Client: The target is the archaeal ribonuclease VapC9.

Target sequence: MKVLLDTNILMAPEQLGLDVFSELERLGYLEWLVPQPVIEELSWLSEHSKKGRDRRAARVGLGLAARCARIPGYGEADDILETLAVDLGAAVLTSDRELKKRLSRRGITVIYPRQSRYLEIAMQKEY

Starting nanobody sequence: QVQLQESGGGLVQAGGSLRLSCAASGSIGSIFAMGWYRQAPGKQRELVAHSNYKGITYYADSVKGRFTISRDNAKNTVYLQMNSLKPEDTAVYYCNARMPSDEKPTIKYWGQGTQVTVSS

Folding the sequences together gives this model.
């Protein structure tokens, strides 16, 4: 199964100690995809975030992104995540509540961190 | 907080030109990206043009070769030069600015929009 990763999720291993890739494997998601705009956001944060912990987390996130397949794309990361999820039939892993709501309204499978310890698939209302 | 103010919209005949401006103000650090979206009546809002902090640009296929985005970082202002306008370009044009953050959802700022109307 395919999953798209957002910027904050790639920073989460450094910030929260969450083993994102082991959790994705447990859930059956083995094809890890990162849109180019997410990589650009991580690069920006590694250079321009005011907090040293965030710069470090972004640098770690870039290293984790190198283990993923890079997907070309332009524009806003949230828009690209939504478009690619539909086009590729991929889930989206995000901690962003507003993005989770937006994707769920489109019927896109959302994976999210729970209690900063593990990943959970968001329940879709079937009926 | 960041506030965005668009200007430069209006009525123009097909084949004409307009230049939109969007100035960002407020508690601004470095802005990651600025761009333009548009929404025609009954349609979804679509990305028109985008410029990131490194000056890398993107254009929707429908406007390539006719529209040019430019950015004045000293003024925190983004411009959209719209040439060879067509009736299909009629829409409300929205400015957008983006500030990634790891502690909060990605911060996005939207302008109020400016109407562009292209008559036949």
């Amino acid at each position: 199964m395919k999953v798209l990763l957002d910027t904050n999720i790639l920073m989460a291993p450094e910030q929260l100690g969450l083993d994102v890739f082991s959790e994705l494997e447990r859930l059956g998601y083995l094809e890890w995809l990162v849109p180019q705009p997410v990589i650009e956001e991580l690069s920006w944060l590694s250079e321009h975030s005011k907090k040293g912990r965030d710069r470090r987390a972004a640098r770690v996130g870039l290293g984790l992104a190198a283990r993923c397949a890079r997907i070309p794309g332009y524009g806003e990361a949230d828009d690209i995540l939504e478009t690619l999820a539909v086009d590729l039939g991929a889930a989206v892993l995000t901690s962003d509540r507003e993005l989770k709501k937006r994707l769920s309204r489109r019927g896109i499978t959302v994976i999210y961190p729970r209690q900063s310890r593990y990943l959970e698939i968001a329940m879709q209302k079937e009926y | 907080q960041v506030q965005l103010q668009e200007s430069g919209g209006g009525l123009v005949q097909a084949g004409g030109s307009l230049r939109l401006s969007c100035a960002a103000s407020g508690s601004i650090g470095s802005i990651f990206a600025m761009g333009w979206y548009r929404q025609a009546p009954g349609k979804q809002r679509e990305l028109v043009a985008h410029s990131n902090y490194k000056g890398i640009t993107y254009y929707a296929d429908s406007v390539k070769g006719r529209f040019t985005i430019s950015r004045d970082n000293a003024k925190n202002t983004v411009y959209l030069q719209m040439n060879s306008l067509k009736p299909e370009d009629t829409a409300v044009y929205y400015c957008n600015a983006r500030m990634p953050s790891d502690e909060k959802p990605t911060i996005k700022y939207w302008g109020q929009g400016t109407q562009v109307t292209v008559s036949s």

Consultant: All the structures and binding effects we discuss are computed predictions, not measurements.

Client: Numbering sequentially along each chain, what does Lys108 to Tyr do in the nanobody's CDR3?

Consultant: The starting design has no reliable pose, so Lys108 has no known partners. The substitution gives a poorer predicted binder. Its placement is also uncertain, leaving no contacts to explain why.

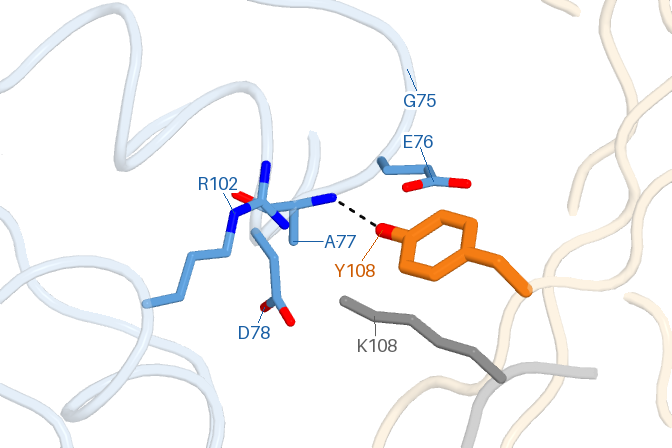
Lys108 to Tyr near target Glu76, Asp78 and Arg102, with the old side chain gray, the new one orange and target residues blue. These views use one predicted model apiece and draw its polar contacts as dashes; the text counts only contacts that most of the models share.

Client: And Ile31 to Arg, in CDR1?

Consultant: Ile31 likewise has no contacts we can trust. This design is a poorer predicted binder too, still without a settled pose, so the parent sequence stays unchanged.

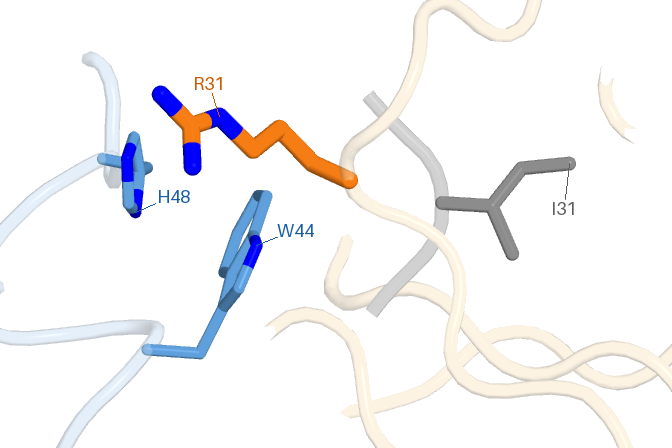
Ile31 to Arg near target Trp44 and His48, with the old binder overlaid on the new pose.

Client: What about Asp102 to Phe, in CDR3?

Consultant: Asp102's partners are equally unknown. With Phe, the nanobody is a better predicted binder and becomes the parent sequence. A credible pose emerges, with Phe102 making a backbone hydrogen bond to target Asn8 and lying against Met11, Gln15, Asp54 and Ala57. A ring probably buries more easily there than a carboxylate, which Asp54 could repel.

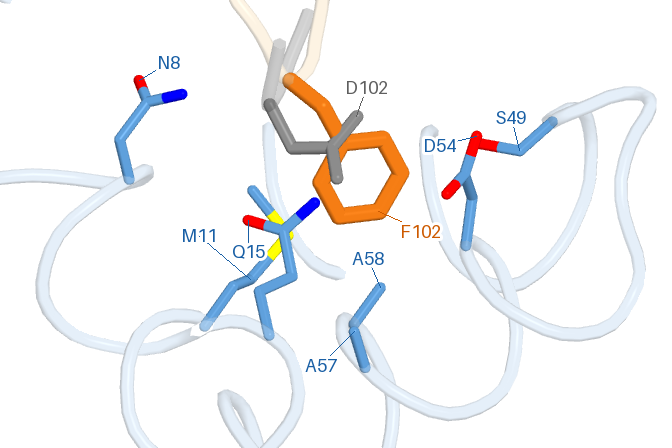
Asp102 to Phe among target Asn8, Met11, Gln15, Asp54 and Ala57.

Client: How does Pro100 to Met fare in the same loop?

Consultant: Pro100 rests against the target's helical residues Glu41, Trp44 and Leu45. Replacing it makes a poorer predicted binder. The pose becomes uncertain, perhaps because proline's rigid ring helps hold CDR3 in shape.

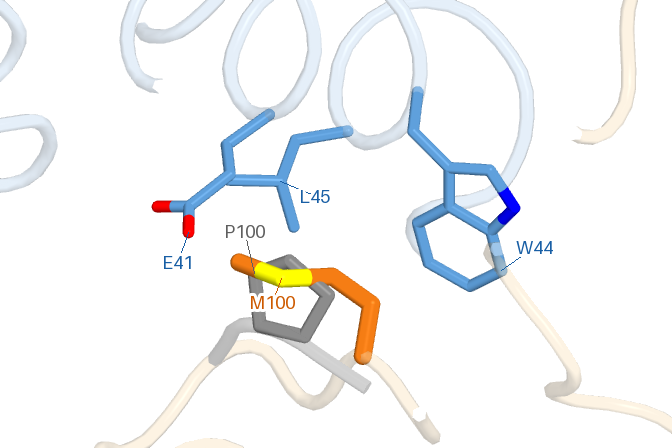
Pro100 to Met beside target Glu41, Trp44 and Leu45.

Client: Suppose we change Lys108 to Asp?

Consultant: In the parent sequence, Lys108 forms a salt bridge with target Glu76. The result is a poorer predicted binder, with no dependable pose. Reversing the charge presumably turns attraction into repulsion.

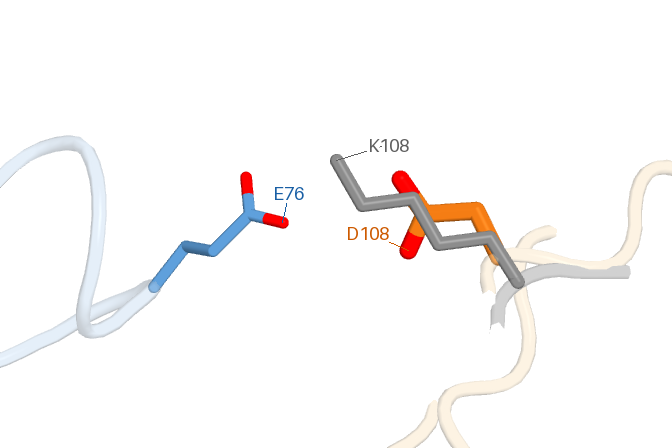
Lys108 to Asp near target Glu76, with the variant overlaid on the earlier pose.

Client: What happens with Phe32 to Gln, in CDR1?

Consultant: Phe32 lies across target Glu40, Glu41 and Trp44. Gln makes this a poorer predicted binder, and the model cannot place it securely. A flexible amide probably cannot replace the ring's broad contact with the helix.

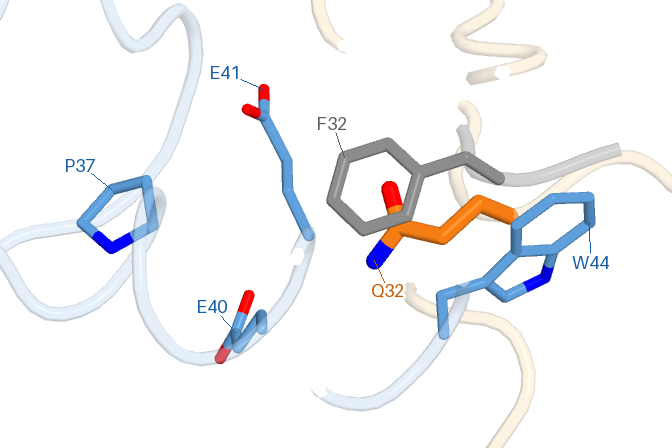
Phe32 to Gln near target Pro37, Glu40, Glu41 and Trp44.

Client: And Phe32 to Tyr?

Consultant: Against Phe32 on that same patch, it is a comparable predicted binder, so Phe stays. Tyr32 touches the same residues, suggesting that the ring is what matters. Elsewhere, the nanobody's Tyr58 gains contact with target Gly75, while losses include the Lys108 salt bridge.

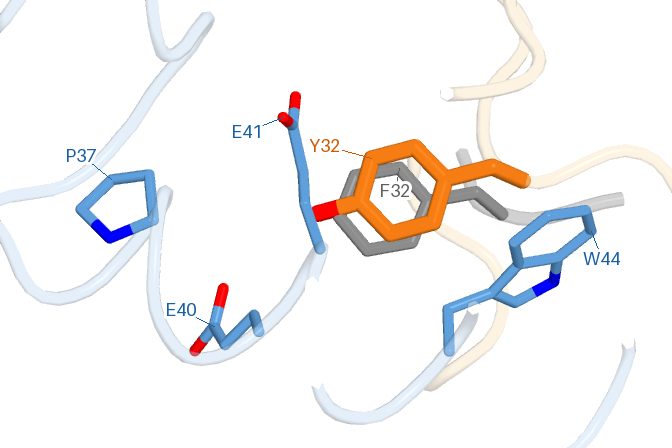
Phe32 to Tyr near target Pro37, Glu40, Glu41 and Trp44.

Client: What about Phe32 to Asn?

Consultant: Giving up the ring on Glu40, Glu41 and Trp44 for Asn yields a much poorer predicted binder. No trustworthy pose remains. Asn is short and polar, and likely leaves that surface uncovered.

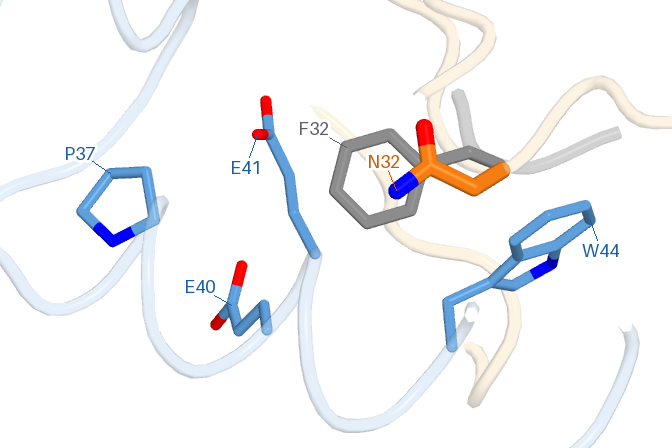
Phe32 to Asn near target Pro37, Glu40, Glu41 and Trp44.

Client: How about Phe32 to Arg?

Consultant: Phe32's neighbors include those two target glutamates, yet the Arg design is a much poorer predicted binder, with an unresolved pose. Opposite charge apparently cannot compensate for the lost nonpolar packing.

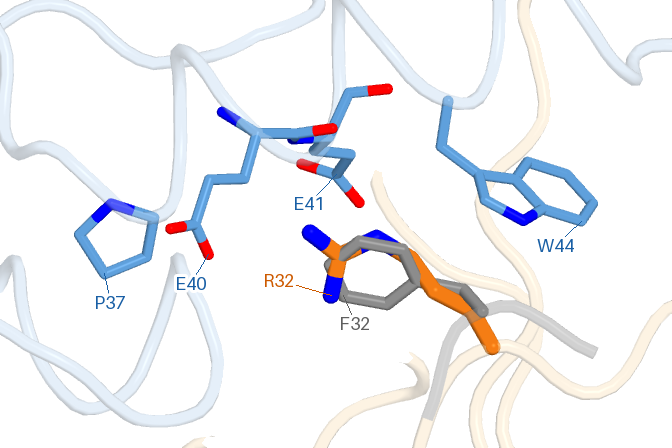
Phe32 to Arg near target Pro37, Glu40, Glu41 and Trp44.

Client: What does Thr106 to Leu do in CDR3?

Consultant: Thr106 only grazes target Glu41 and Glu76. Leu gives a better predicted binder, and this becomes the parent sequence. Leu106 settles against Glu41, Trp44 and Leu45, plausibly filling a largely nonpolar patch beyond threonine's reach. The pose also moves: the nanobody's Tyr53 and Lys54 take over from Asn52 in bonding to target Glu40, and Tyr53 loses its contact with His48.

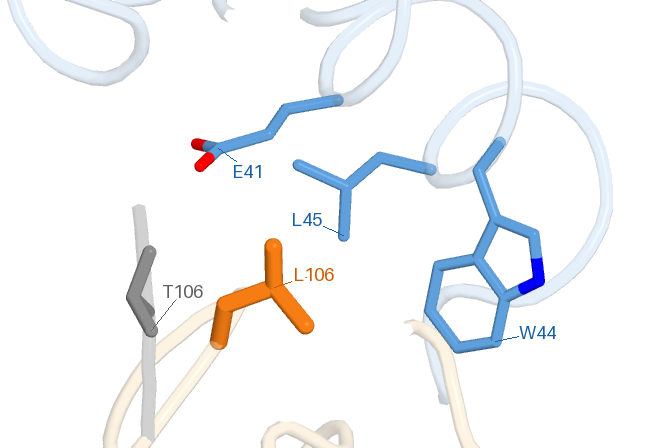
Thr106 to Leu by target Glu41, Trp44 and Leu45, with the old binder overlaid on the new pose.

Client: And Tyr53 to Ile, in CDR2?

Consultant: Tyr53 hydrogen-bonds to target Glu40 and leans on Trp44. This one is a poorer predicted binder. Ile53 still meets Trp44 but cannot make the hydrogen bond, and Leu106 loses its own contact with Trp44. These losses seem to outweigh gains elsewhere, including a salt bridge from the nanobody's Arg98 to target Asp78.

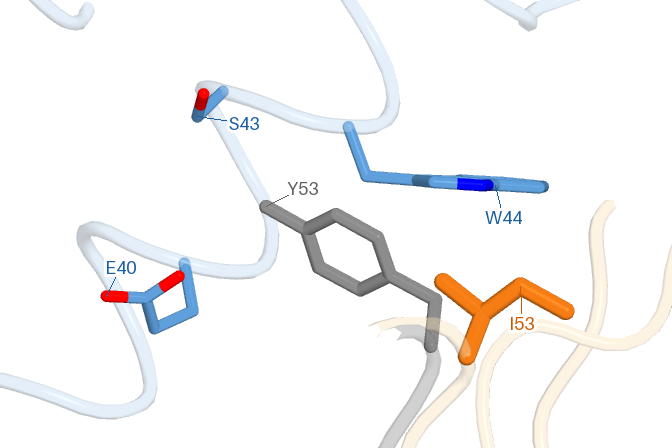
Tyr53 to Ile near target Glu40, Ser43 and Trp44.

Client: What if we change Leu106 to Ile?

Consultant: Leu106 sits against target Glu41, Trp44 and Leu45. Its isomer makes a poorer predicted binder. Ile106 merely brushes Glu41, and the pose shifts, breaking the bonds from Tyr53 and Lys54 to Glu40. Shape appears to matter, since isoleucine branches closer to the backbone and carries less bulk outward.

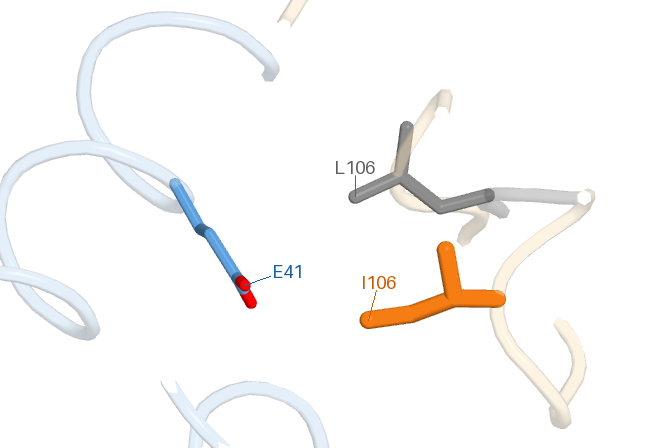
Leu106 to Ile near target Glu41, with the old binder overlaid on the new pose.

Client: How does Arg98 to Lys fare, in CDR3?

Consultant: Arg98 forms salt bridges with target Glu41 and Glu76 and rests against the latter. The Lys design is a much better predicted binder and takes over as the parent sequence. Lys98 keeps both bridges but now lies along Glu41. Framework Tyr37 gains contact with target Asp79, and Lys108 with Glu76, though Lys108 also nears the like-charged target Arg102 and Tyr53 loses its hydrogen bond. The slimmer side chain may fit better between the glutamates, but the contacts do not fully explain so large a gain.

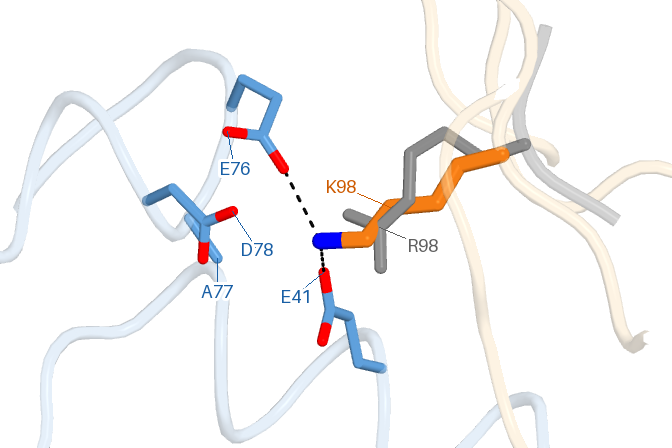
Arg98 to Lys among target Glu41, Glu76, Ala77 and Asp78.

Client: What about Ser30 to Pro, in CDR1?

Consultant: Ser30 touches target Trp44. As a predicted binder the design is about level with the parent sequence, which keeps Ser. Pro30 retains that contact and adds target Lys50, to no evident benefit.

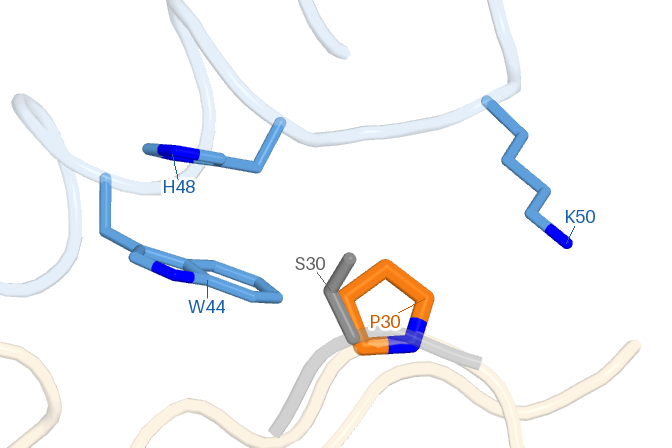
Ser30 to Pro near target Trp44, His48 and Lys50.

Client: And Leu106 to Thr?

Consultant: Leu106 still covers target Glu41, Trp44 and Leu45. Restoring Thr produces a much poorer predicted binder. Thr106 scarcely reaches Glu41, the pose moves, and Lys98 loses its bridge to that glutamate, despite some new hydrogen bonds elsewhere. Leucine's packing probably helps position its neighbors too.

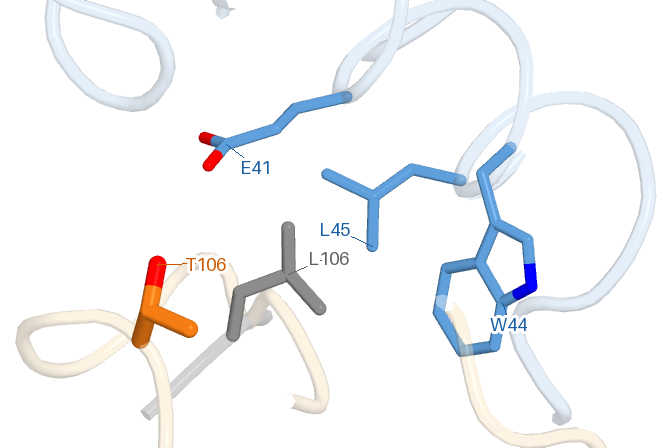
Leu106 to Thr near target Glu41, Trp44 and Leu45.

Client: What does Tyr58 to Ile do in CDR2?

Consultant: Tyr58 lies on the target loop at Tyr74 and Gly75. Predicted binding is essentially unchanged, and Tyr stays. Ile58 touches only Tyr74, so the Gly75 contact seems dispensable.

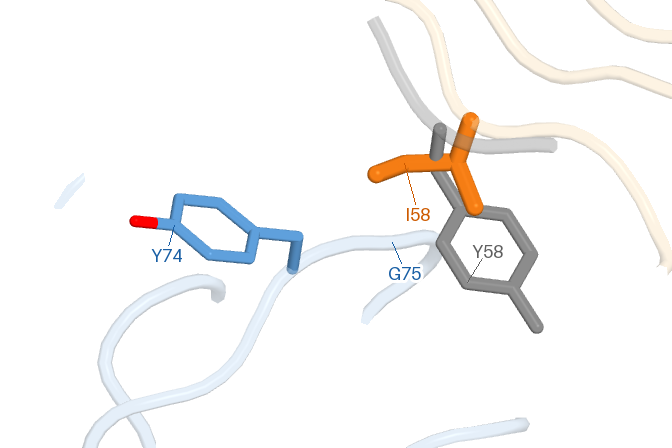
Tyr58 to Ile beside target Tyr74 and Gly75.

Client: How about Glu103 to Trp, in CDR3?

Consultant: Glu103 has only a glancing contact with target Lys51. The design is neither a better nor a poorer predicted binder, so Glu remains. Trp103 is just as remote, and its bulk probably faces solvent.

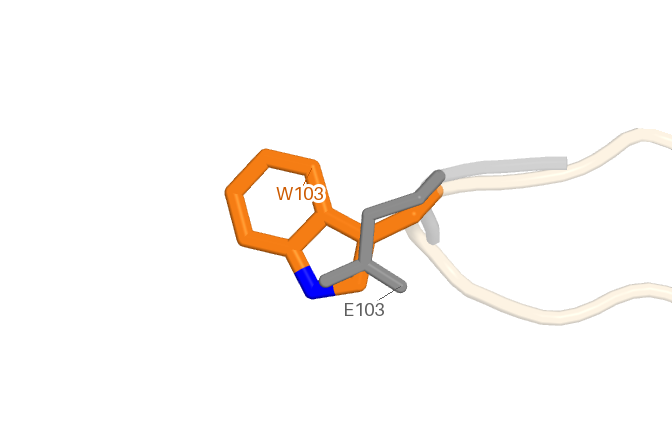
Glu103 to Trp, with no target residue close enough to be drawn.

Client: And Phe32 to Met?

Consultant: Phe32 continues to span target Glu40, Glu41 and Trp44. With Met, we get a poorer predicted binder. Met32 keeps Glu41 and Trp44 but misses Glu40, suggesting that a flexible nonpolar chain only partly replaces a flat ring.

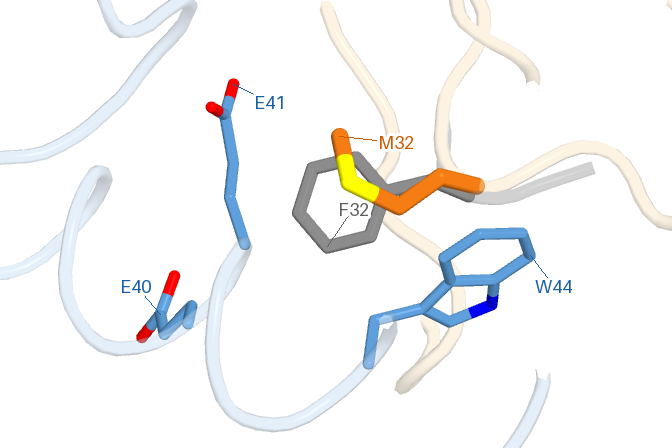
Phe32 to Met beside target Glu40, Glu41 and Trp44.

Client: Which design comes out best overall?

Consultant: The one carrying Asp102 to Phe, Thr106 to Leu and Arg98 to Lys. It is a much better predicted binder than the start, with a confidently modelled interface.

Final sequence: QVQLQESGGGLVQAGGSLRLSCAASGSIGSIFAMGWYRQAPGKQRELVAHSNYKGITYYADSVKGRFTISRDNAKNTVYLQMNSLKPEDTAVYYCNAKMPSFEKPLIKYWGQGTQVTVSS

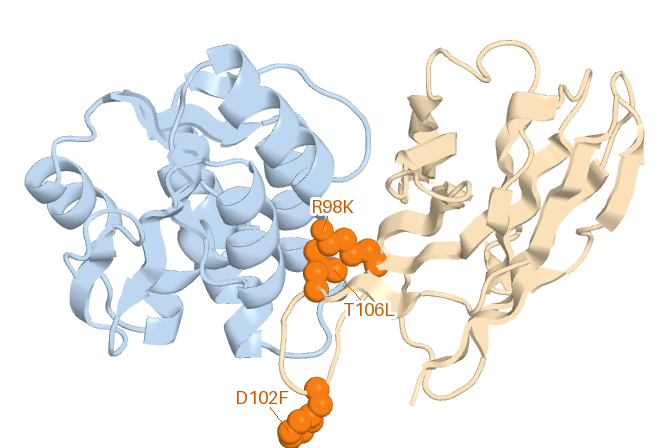
The final complex, with the target pale blue, the binder pale orange and side chains that differ from the start as orange spheres.

Client: So what does this target want from a binder?

Consultant: The predictions favor well-shaped nonpolar side chains on the target helix bearing Glu40, Glu41, Trp44 and Leu45. In the nanobody, that means Phe or Tyr at 32, Pro at 100 and Leu at 106, with Tyr rather than Ile at 53. Phe is preferred to Asp at 102, although its early packing does not persist: it ends with a backbone hydrogen bond to target Lys51, while Pro105 covers Met11, Leu45 and Asp54.

They also favor positive charge facing the target's acidic residues. Lys98 bridges Glu41 and Glu76, and Lys108 bridges Glu76 and Asp78, while framework Tyr37 hydrogen-bonds to Asp79. The substitutions tried at nanobody positions 30, 58 and 103 make little difference. For predicted binding, avoid non-aromatic residues at 32, even positive ones, Thr or Ile at 106, Met at 100, Arg at 31, and Asp or Tyr in place of Lys108.